# Questions put to a binder for a Streptomyces TusA-family protein

What does the binder have to cover? The target is a sulfurtransferase TusA family protein from Streptomyces. The binder covers two helical stretches of it, where leucine, valine and tryptophan side chains lie among arginines and glutamates. A partner therefore meets greasy patches and charges side by side. Structures and binding effects alike are computed here; none has been measured in a laboratory.

Target sequence: MCAASPAASSDATAPDDSVRAVVDAGGEPWSRILVLLERRRCELPLGSVLELHSANPQVRSSVREWCRLTGSTLLAEEETGDVSAYRIKLPPPPVHGTPTPFPVPKPESP

Starting design, a 70-residue minibinder: NLEYEYRKMRRKAERVAKRAIKKHGDSEDIRLLISFLFSLLKKMKYSIDNPEEFLRISNYASNFMEMLAQ

Predicted starting complex, target first:
């Protein structure tokens, strides 16, 4: 039926920047925001877009670094009054790579 | 040298993770934070040949550990 779901391009004809989840963090510190973000990252399909709303200006650099470190893309950063909205696209799923492409060791022994 | 700095940071992260579990309990939230911390360390290890990136990640990891240790 949908076993070979047309993941390639049938339904999702283009990457959709539609927000799948909104994380409303208010003025929470980064430690709390990170938990919320990591939960969404684990729950959402790879490549999904989420939006973080934060009134804490001190987390801006942490959000940017989180995106870099996770392979996420910061699509937009908008400020409305004291609230910043960070629109973040989660990394795409990895192509299936072999788990064993490591250099062939030379046959040396001690 | 950066390999030494990486190993020092890894030992600190192991202590911080154990303390965080003991202090806050072994919850899903704590496990997610610890998993993220060790993913940072892995990226530091892969950045040993890039001192700017290594330092950037190291600073982030240090701030993260301070947060966990509170």

How does the starting design hold on? It uses its second and third helices. On helix 2, Glu28 and Asp29 form salt bridges with the target's Arg39, and Asp29 also pairs with the target's Arg32. Leu33 and Phe36 pack on the target's Leu34, and Leu40 on its Leu69. On helix 3, Glu53 pairs with the target's Arg68, while Ile57, Tyr60, Phe64 and Met67 add mostly nonpolar contact. Each mutant below is compared with the working design, the best one so far.

## 1. p.Leu32Ile + p.Tyr60Phe

How should this mutant rank against the working design in predicted binding? Binder Leu32 packs on the target's Arg39. Binder Tyr60 packs on the target's Trp30, Ser62, Glu65 and Leu69, and hydrogen-bonds to Trp30.

Above it, so both mutations are carried forward. Ile32 now reaches the target's Val35 and Glu38 as well as Arg39. Phe60 keeps all of Tyr60's packing but gives up the hydrogen bond. The wider contact of Ile32 may outweigh that loss, though the two mutations are not separated.

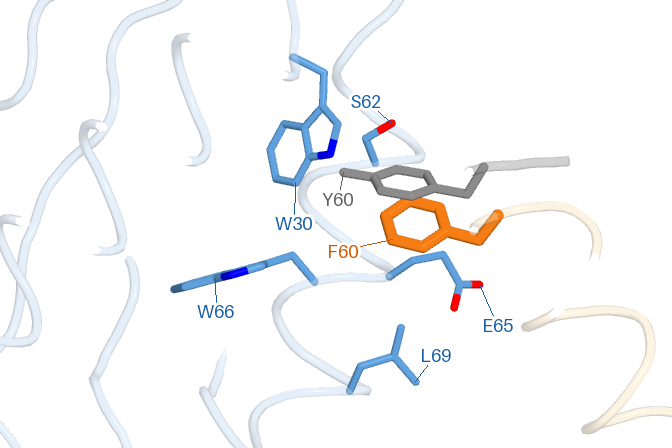
Close-up of p.Tyr60Phe, with the old side chain gray, the new one orange and the target's Trp30, Ser62, Glu65, Trp66 and Leu69 blue. These views use one predicted model apiece and draw its polar contacts as dashes; a bond that most other predictions lack is treated as absent in the text.

## 2. p.Glu28Lys + p.Ile57Glu

What verdict describes the predicted effect on binding? Binder Glu28 forms a salt bridge with the target's Arg39, and binder Ile57 packs on the target's Leu69.

Decline. The working design stays as it is. The model cannot place this mutant with confidence, so there are no new contacts to read. Charge offers a likely reason: Lys28 would bring a positive charge towards Arg39, and Glu57 a negative one towards a greasy leucine.

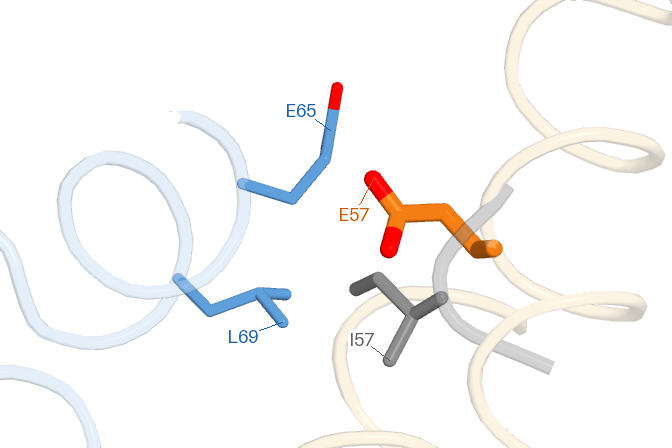
Close-up of p.Ile57Glu with the target's Glu65 and Leu69.

## 3. p.Arg10Lys + p.Asp29Glu + p.Phe64Ile

Do these mutations weaken or strengthen predicted binding? Binder Arg10 has no steady contact with the target. Binder Asp29 pairs with the target's Arg39 and packs on Val35, while binder Phe64 packs on the target's Trp30 and Leu34.

They strengthen it, and all three are carried forward. Glu29 keeps Val35 but now pairs with the target's Arg32 instead of Arg39. Ile64 keeps only Leu34. Elsewhere, binder Phe36 gains the target's Glu38 and Thr70, and Phe60 gains Trp66, while a few other contacts disappear. The extra aromatic packing may help, but no single mutation can claim the gain.

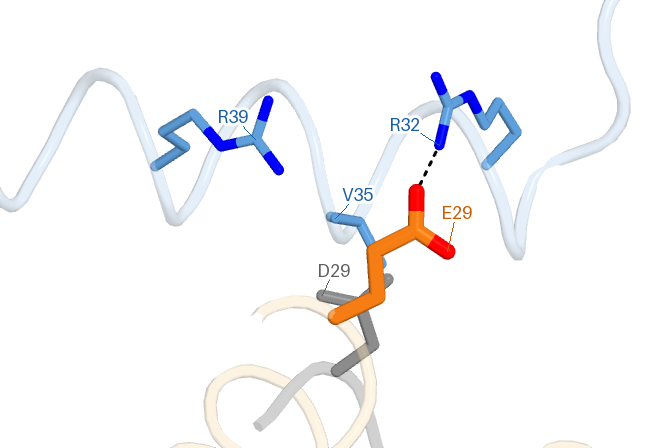
Close-up of p.Asp29Glu with the target's Arg32, Val35 and Arg39.

## 4. p.Glu29Trp + p.Tyr46His + p.Phe60Tyr

Is this a gain-of-affinity mutant, as far as prediction can tell? Binder Glu29 pairs with the target's Arg32 and packs on Val35. Binder Tyr46 has no steady contact. Binder Phe60 packs on the target's Trp30, Glu65, Trp66 and Leu69.

No, predicted affinity falls a long way, and the working design stands. Trp29 still packs on Val35, but the salt bridge is gone, as expected when an uncharged side chain replaces an acid. Tyr60 hydrogen-bonds to the backbone of the target's Ser62 yet loses Trp66. His46 still touches nothing steadily.

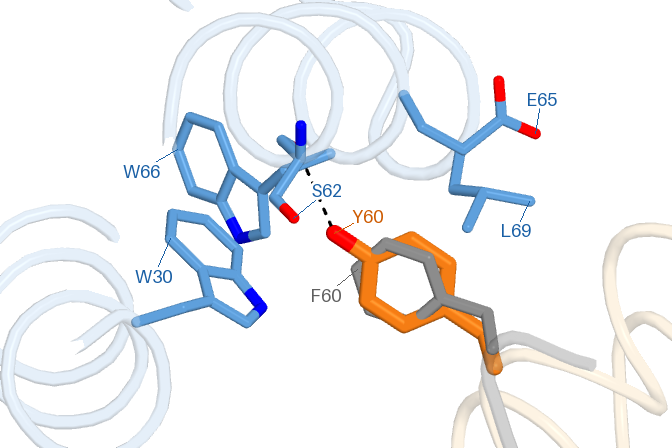
Close-up of p.Phe60Tyr with the target's Trp30, Ser62, Glu65, Trp66 and Leu69.

## 5. p.Phe36Gln + p.Arg56Tyr + p.Ile64Thr

Does this mutant have better predicted affinity than the working design? Binder Phe36 packs on the target's Leu34, Glu38, Trp66 and Thr70. Binder Arg56 pairs with the target's Glu65 while lying close to the like-charged Arg68. Binder Ile64 packs on the target's Leu34.

No, it is much poorer, and nothing is carried forward. The model finds no pose it trusts, so the new side chains have no readable contacts. Two of the three mutations put polar groups where nonpolar ones had packed, which probably costs greasy contact around Leu34.

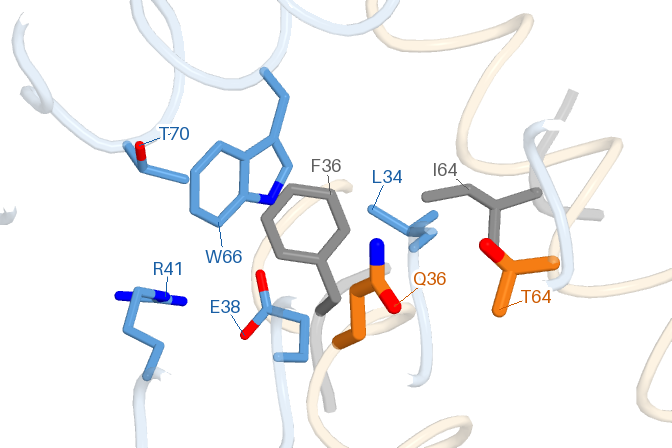
Close-up of p.Phe36Gln and p.Ile64Thr with the target's Leu34, Glu38, Arg41, Trp66 and Thr70.

## 6. p.Ile32Leu + p.Phe60Tyr

Where does this mutant rank against the working design in predicted binding? It restores the starting residues at both positions. Binder Ile32 packs on the target's Val35, Glu38 and Arg39, and binder Phe60 on its Trp30, Glu65, Trp66 and Leu69.

Far below it; the working design is kept. Leu32 holds Arg39 and picks up the target's Cys42, but loses Val35 and Glu38. Tyr60 keeps Glu65 and Leu69 and loses both tryptophans. Less contact at both positions is the likely cause. This agrees with the first mutant, though again the pair moves together.

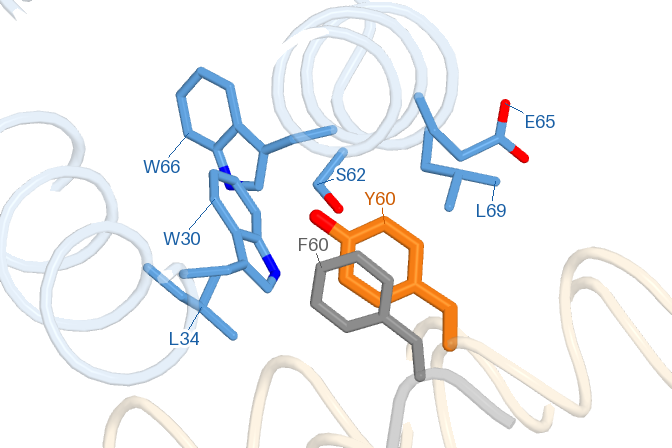
Close-up of p.Phe60Tyr with the target's Trp30, Leu34, Ser62, Glu65, Trp66 and Leu69.

## 7. p.Leu33His + p.Glu53Arg + p.Arg56Tyr + p.Ile64Glu

How would one word sum up the predicted effect? Binder Leu33 packs on the target's Leu34 and Val35, and binder Ile64 on Leu34. Binder Glu53 pairs with the target's Arg68. Binder Arg56 pairs with Glu65 and packs on Arg68.

Decline, and the working design remains. The binder shifts on the target. His33 hydrogen-bonds to the backbone of the target's Ser31, and Tyr56 hydrogen-bonds to Glu65 and Arg68. Arg53, however, has no steady contact, and Glu64 hardly meets Leu34. The new hydrogen bonds probably do not repay the lost salt bridges and nonpolar packing.

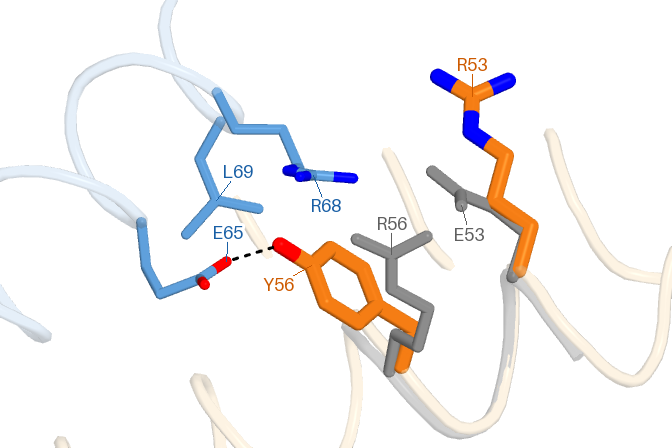
Close-up of p.Arg56Tyr and p.Glu53Arg with the target's Glu65, Arg68 and Leu69, the old binder laid onto the new pose.

## 8. p.Ile32Val + p.Ile57Gln

Is predicted binding weakened or strengthened here? Binder Ile32 packs on the target's Val35, Glu38 and Arg39, while binder Ile57 only grazes the target's Leu69.

Weakened, so the working design is unchanged. Val32 keeps Val35 and Glu38 but no longer reaches Arg39, in line with its smaller size. Gln57 actually packs more fully on Leu69, so contact at that position does not explain the decline.

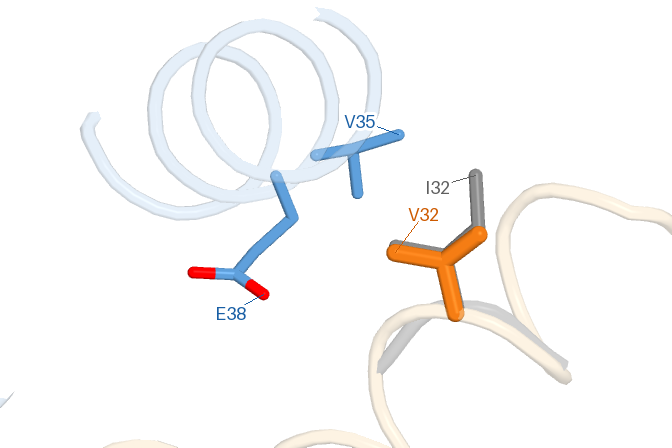
Close-up of p.Ile32Val with the target's Val35 and Glu38, the old binder laid onto the new pose.

## 9. p.Glu29Asp + p.Tyr46Phe + p.Met67Lys

Does prediction call this a gain in affinity? Binder Glu29 pairs with the target's Arg32 and packs on Val35. Binder Tyr46 makes no steady contact, and binder Met67 packs on the target's Ser31 and Leu34.

No, it predicts a large loss, and the working design holds. Asp29 does well on paper, pairing with both Arg32 and Arg39 and keeping Val35. Phe46 still has no steady contact. Lys67 keeps Ser31 but loses Leu34, so a charged side chain replacing a nonpolar one is the likelier trouble, though the mutations are not tested apart.

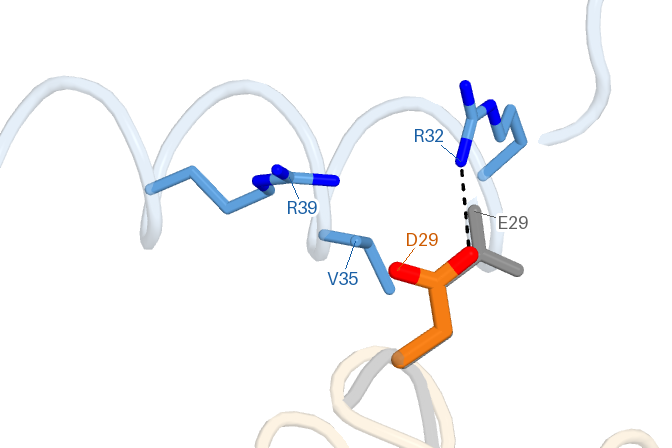
Close-up of p.Glu29Asp with the target's Arg32, Val35 and Arg39, the old binder laid onto the new pose.

## 10. p.Glu29Gln + p.Leu40Gln + p.Arg56Leu

Would this mutant have better predicted affinity than the working design? Binder Glu29 pairs with the target's Arg32, binder Leu40 packs on Leu69, and binder Arg56 pairs with Glu65 and packs on Arg68.

No, far poorer, and the working design stays. No trustworthy pose emerges, so the new contacts are unknown. Gln29 and Leu56 carry no charge and cannot form the old salt bridges, which may be part of the reason.

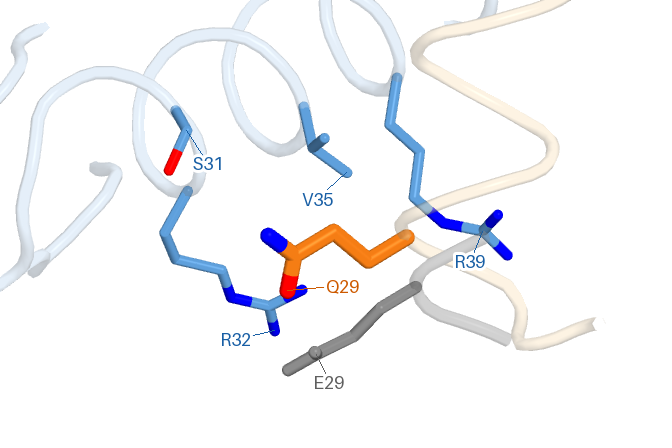
Close-up of p.Glu29Gln with the target's Ser31, Arg32, Val35 and Arg39.

## 11. p.Glu28Gln + p.Ile32Thr + p.Leu33Ala + p.Phe60Met

How does this mutant rank in predicted binding? Binder Glu28 pairs with the target's Arg39. Binder Ile32 packs on Val35, Glu38 and Arg39, and binder Leu33 on Leu34 and Val35. Binder Phe60 covers Trp30, Glu65, Trp66 and Leu69.

Far below the working design, which is kept. Gln28 still packs on Arg39 but without the salt bridge. Thr32 loses Arg39, and the small Ala33 has only a trace of contact with Val35. Met60 keeps Phe60's contacts and adds Leu34, so the contact list shows no fault there. Smaller side chains at 32 and 33 probably leave the surface less well covered.

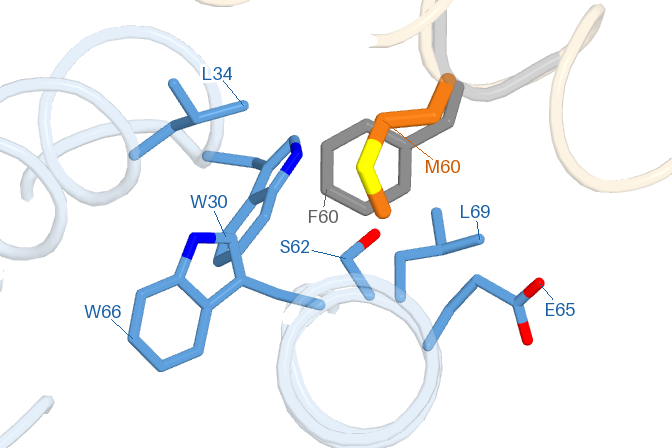
Close-up of p.Phe60Met with the target's Trp30, Leu34, Ser62, Glu65, Trp66 and Leu69, the old binder laid onto the new pose.

## 12. p.Leu40Glu + p.Glu53Trp

What is the predicted consequence? Binder Leu40 packs on the target's Leu69, and binder Glu53 forms a salt bridge with the target's Arg68.

Decline, and a steep one; the working design is retained. Trp53 packs on Arg68 and Leu69 but cannot replace the salt bridge. Glu40 scarcely meets Leu69, plausibly because a charged group suits a greasy neighbour poorly. Binder Ile64 also loses Leu34.

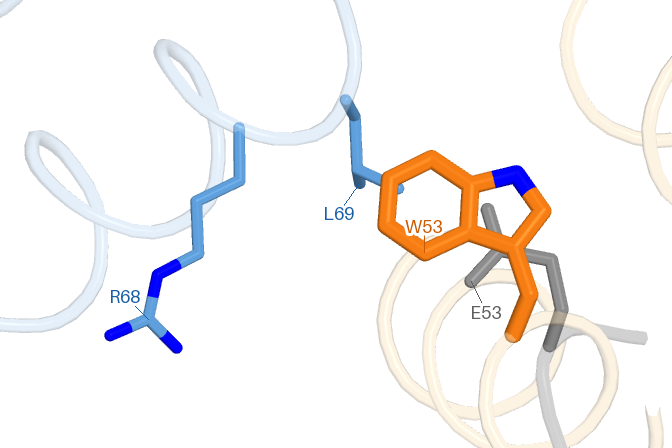
Close-up of p.Glu53Trp with the target's Arg68 and Leu69.

## 13. p.Leu33Phe + p.Phe36Leu + p.Lys43Glu + p.Arg56Ser

Do these mutations strengthen or weaken predicted binding? Binder Leu33 packs on the target's Leu34 and Val35, and binder Phe36 on Leu34, Glu38, Trp66 and Thr70. Binder Lys43 hydrogen-bonds to the backbone of Leu69. Binder Arg56 pairs with Glu65.

They weaken it greatly, and none is carried forward. The model does not settle on a reliable pose, so the result cannot be traced to particular contacts. One plausible factor is size: Phe33 is bulkier and Leu36 smaller than the side chains they replace.

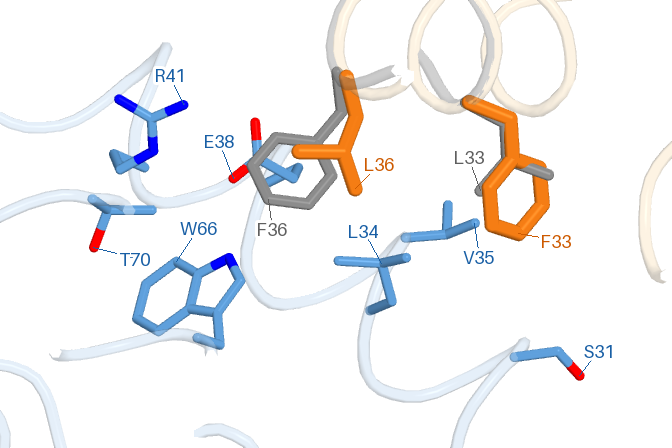
Close-up of p.Phe36Leu and p.Leu33Phe with the target's Ser31, Leu34, Val35, Glu38, Arg41, Trp66 and Thr70, the mutant laid onto the earlier design's pose.

## 14. p.Phe36Leu + p.Lys42Arg + p.Tyr46Arg + p.Phe60Ile

Is this one a predicted gain of affinity? Binder Phe36 packs on the target's Leu34, Glu38, Trp66 and Thr70, and binder Phe60 on Trp30, Glu65, Trp66 and Leu69. Binder Lys42 and Tyr46 have no steady contact.

No, predicted affinity drops sharply, and the working design stays. Once more the pose is too uncertain to read. Both aromatic rings that pack on the target's Trp66 are gone, which may matter most, but that remains an inference.

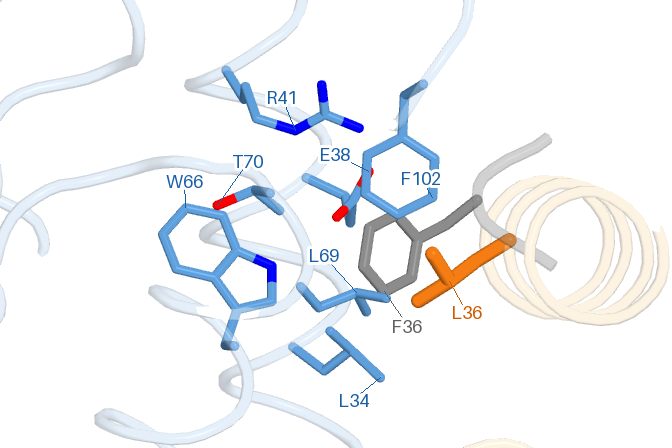
Close-up of p.Phe36Leu with the target's Leu34, Glu38, Arg41, Trp66, Leu69, Thr70 and Phe102.

## 15. p.Glu14Arg + p.Glu29Asp + p.Ser35Arg + p.Ser39Phe

Does this mutant have better predicted affinity than the working design? Binder Glu29 pairs with the target's Arg32 and packs on Val35. Binder Glu14, Ser35 and Ser39 have no steady contact with the target.

Yes, better, and all four mutations are carried forward. Phe39 now packs on the target's Leu69 and Thr70, and binder Lys43 packs on Leu69 again. Asp29 pairs with both Arg32 and Arg39. Arg35 only brushes Cys42, and Arg14 touches nothing steadily. New nonpolar contact from Phe39 is a likely contributor, but the four are not separated.

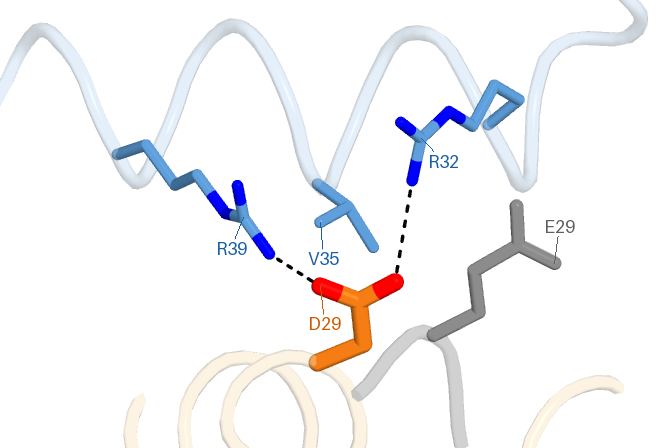
Close-up of p.Glu29Asp with the target's Arg32, Val35 and Arg39.

## 16. p.Asp29Ile + p.Ile32Arg + p.Ile64Leu + p.Met67Glu

Where does prediction rank this mutant against the working design? Binder Asp29 pairs with the target's Arg32 and Arg39. Binder Ile32 packs on Val35, Glu38 and Arg39, binder Ile64 on Leu34, and binder Met67 on Trp30, Ser31 and Leu34.

Far below it, so the working design is unchanged. The pose shifts. Ile29 packs on Arg39 without any salt bridge, and Arg32 touches only Cys42. Leu64 keeps Leu34. Glu67 hydrogen-bonds to Ser31 but loses Trp30 and Leu34. Losing the acid at 29 is a probable cost, since Ile29 has no charge to offer the two arginines.

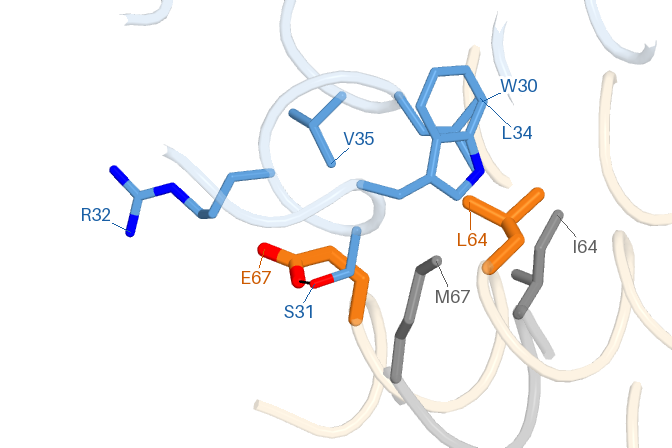
Close-up of p.Met67Glu and p.Ile64Leu with the target's Trp30, Ser31, Arg32, Leu34 and Val35.

## Which design comes out best?

The best is the mutant that brings in Phe39 and returns Asp29. It ranks far above the starting design in predicted binding, with a confidently modelled interface.

Final design: NLEYEYRKMKRKARRVAKRAIKKHGDSEDIRILIRFLFFLLKKMKYSIDNPEEFLRISNFASNIMEMLAQ

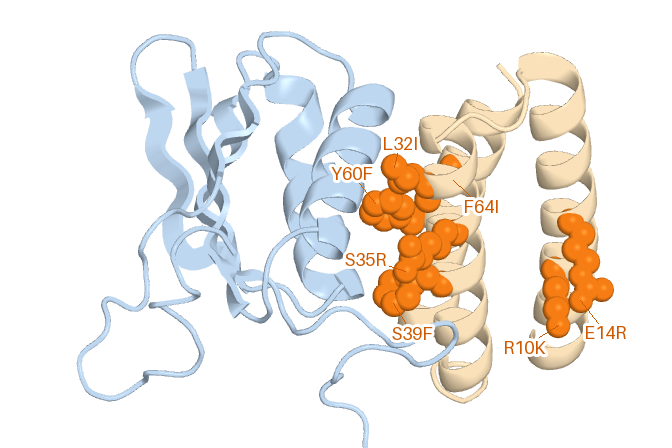
The whole final complex, with the target pale blue, the binder pale orange and the side chains that differ from the start shown as orange spheres.

## What does this target want from a binder?

Which positions meet the charges? The predictions favor an acid at binder positions 28 and 29, facing the target's Arg32 and Arg39. Both Asp and Glu appear at 29 in favored designs, while Trp, Gln and Ile appear only in mutants that fall. Glu53 suits the target's Arg68. Arg56 is best left alone, although it lies near that same arginine: Tyr, Leu and Ser all arrive with losses.

Which positions need greasy side chains? Ile is favored at 32, Leu at 33 and 40, and Phe at 36 and 60. These cover the nonpolar patches around the target's Leu34, Val35, Trp66 and Leu69. Phe39 appears to extend that cover. Ile57, Ile64 and Met67 complete it on helix 3.

What is best avoided? Polar or charged side chains at the greasy positions, and uncharged ones at the acidic positions, accompany predicted losses throughout. Added contacts are no guarantee either, as Gln57 and Met60 show. Nearly every lesson keeps some doubt, because the mutations were always tested in groups.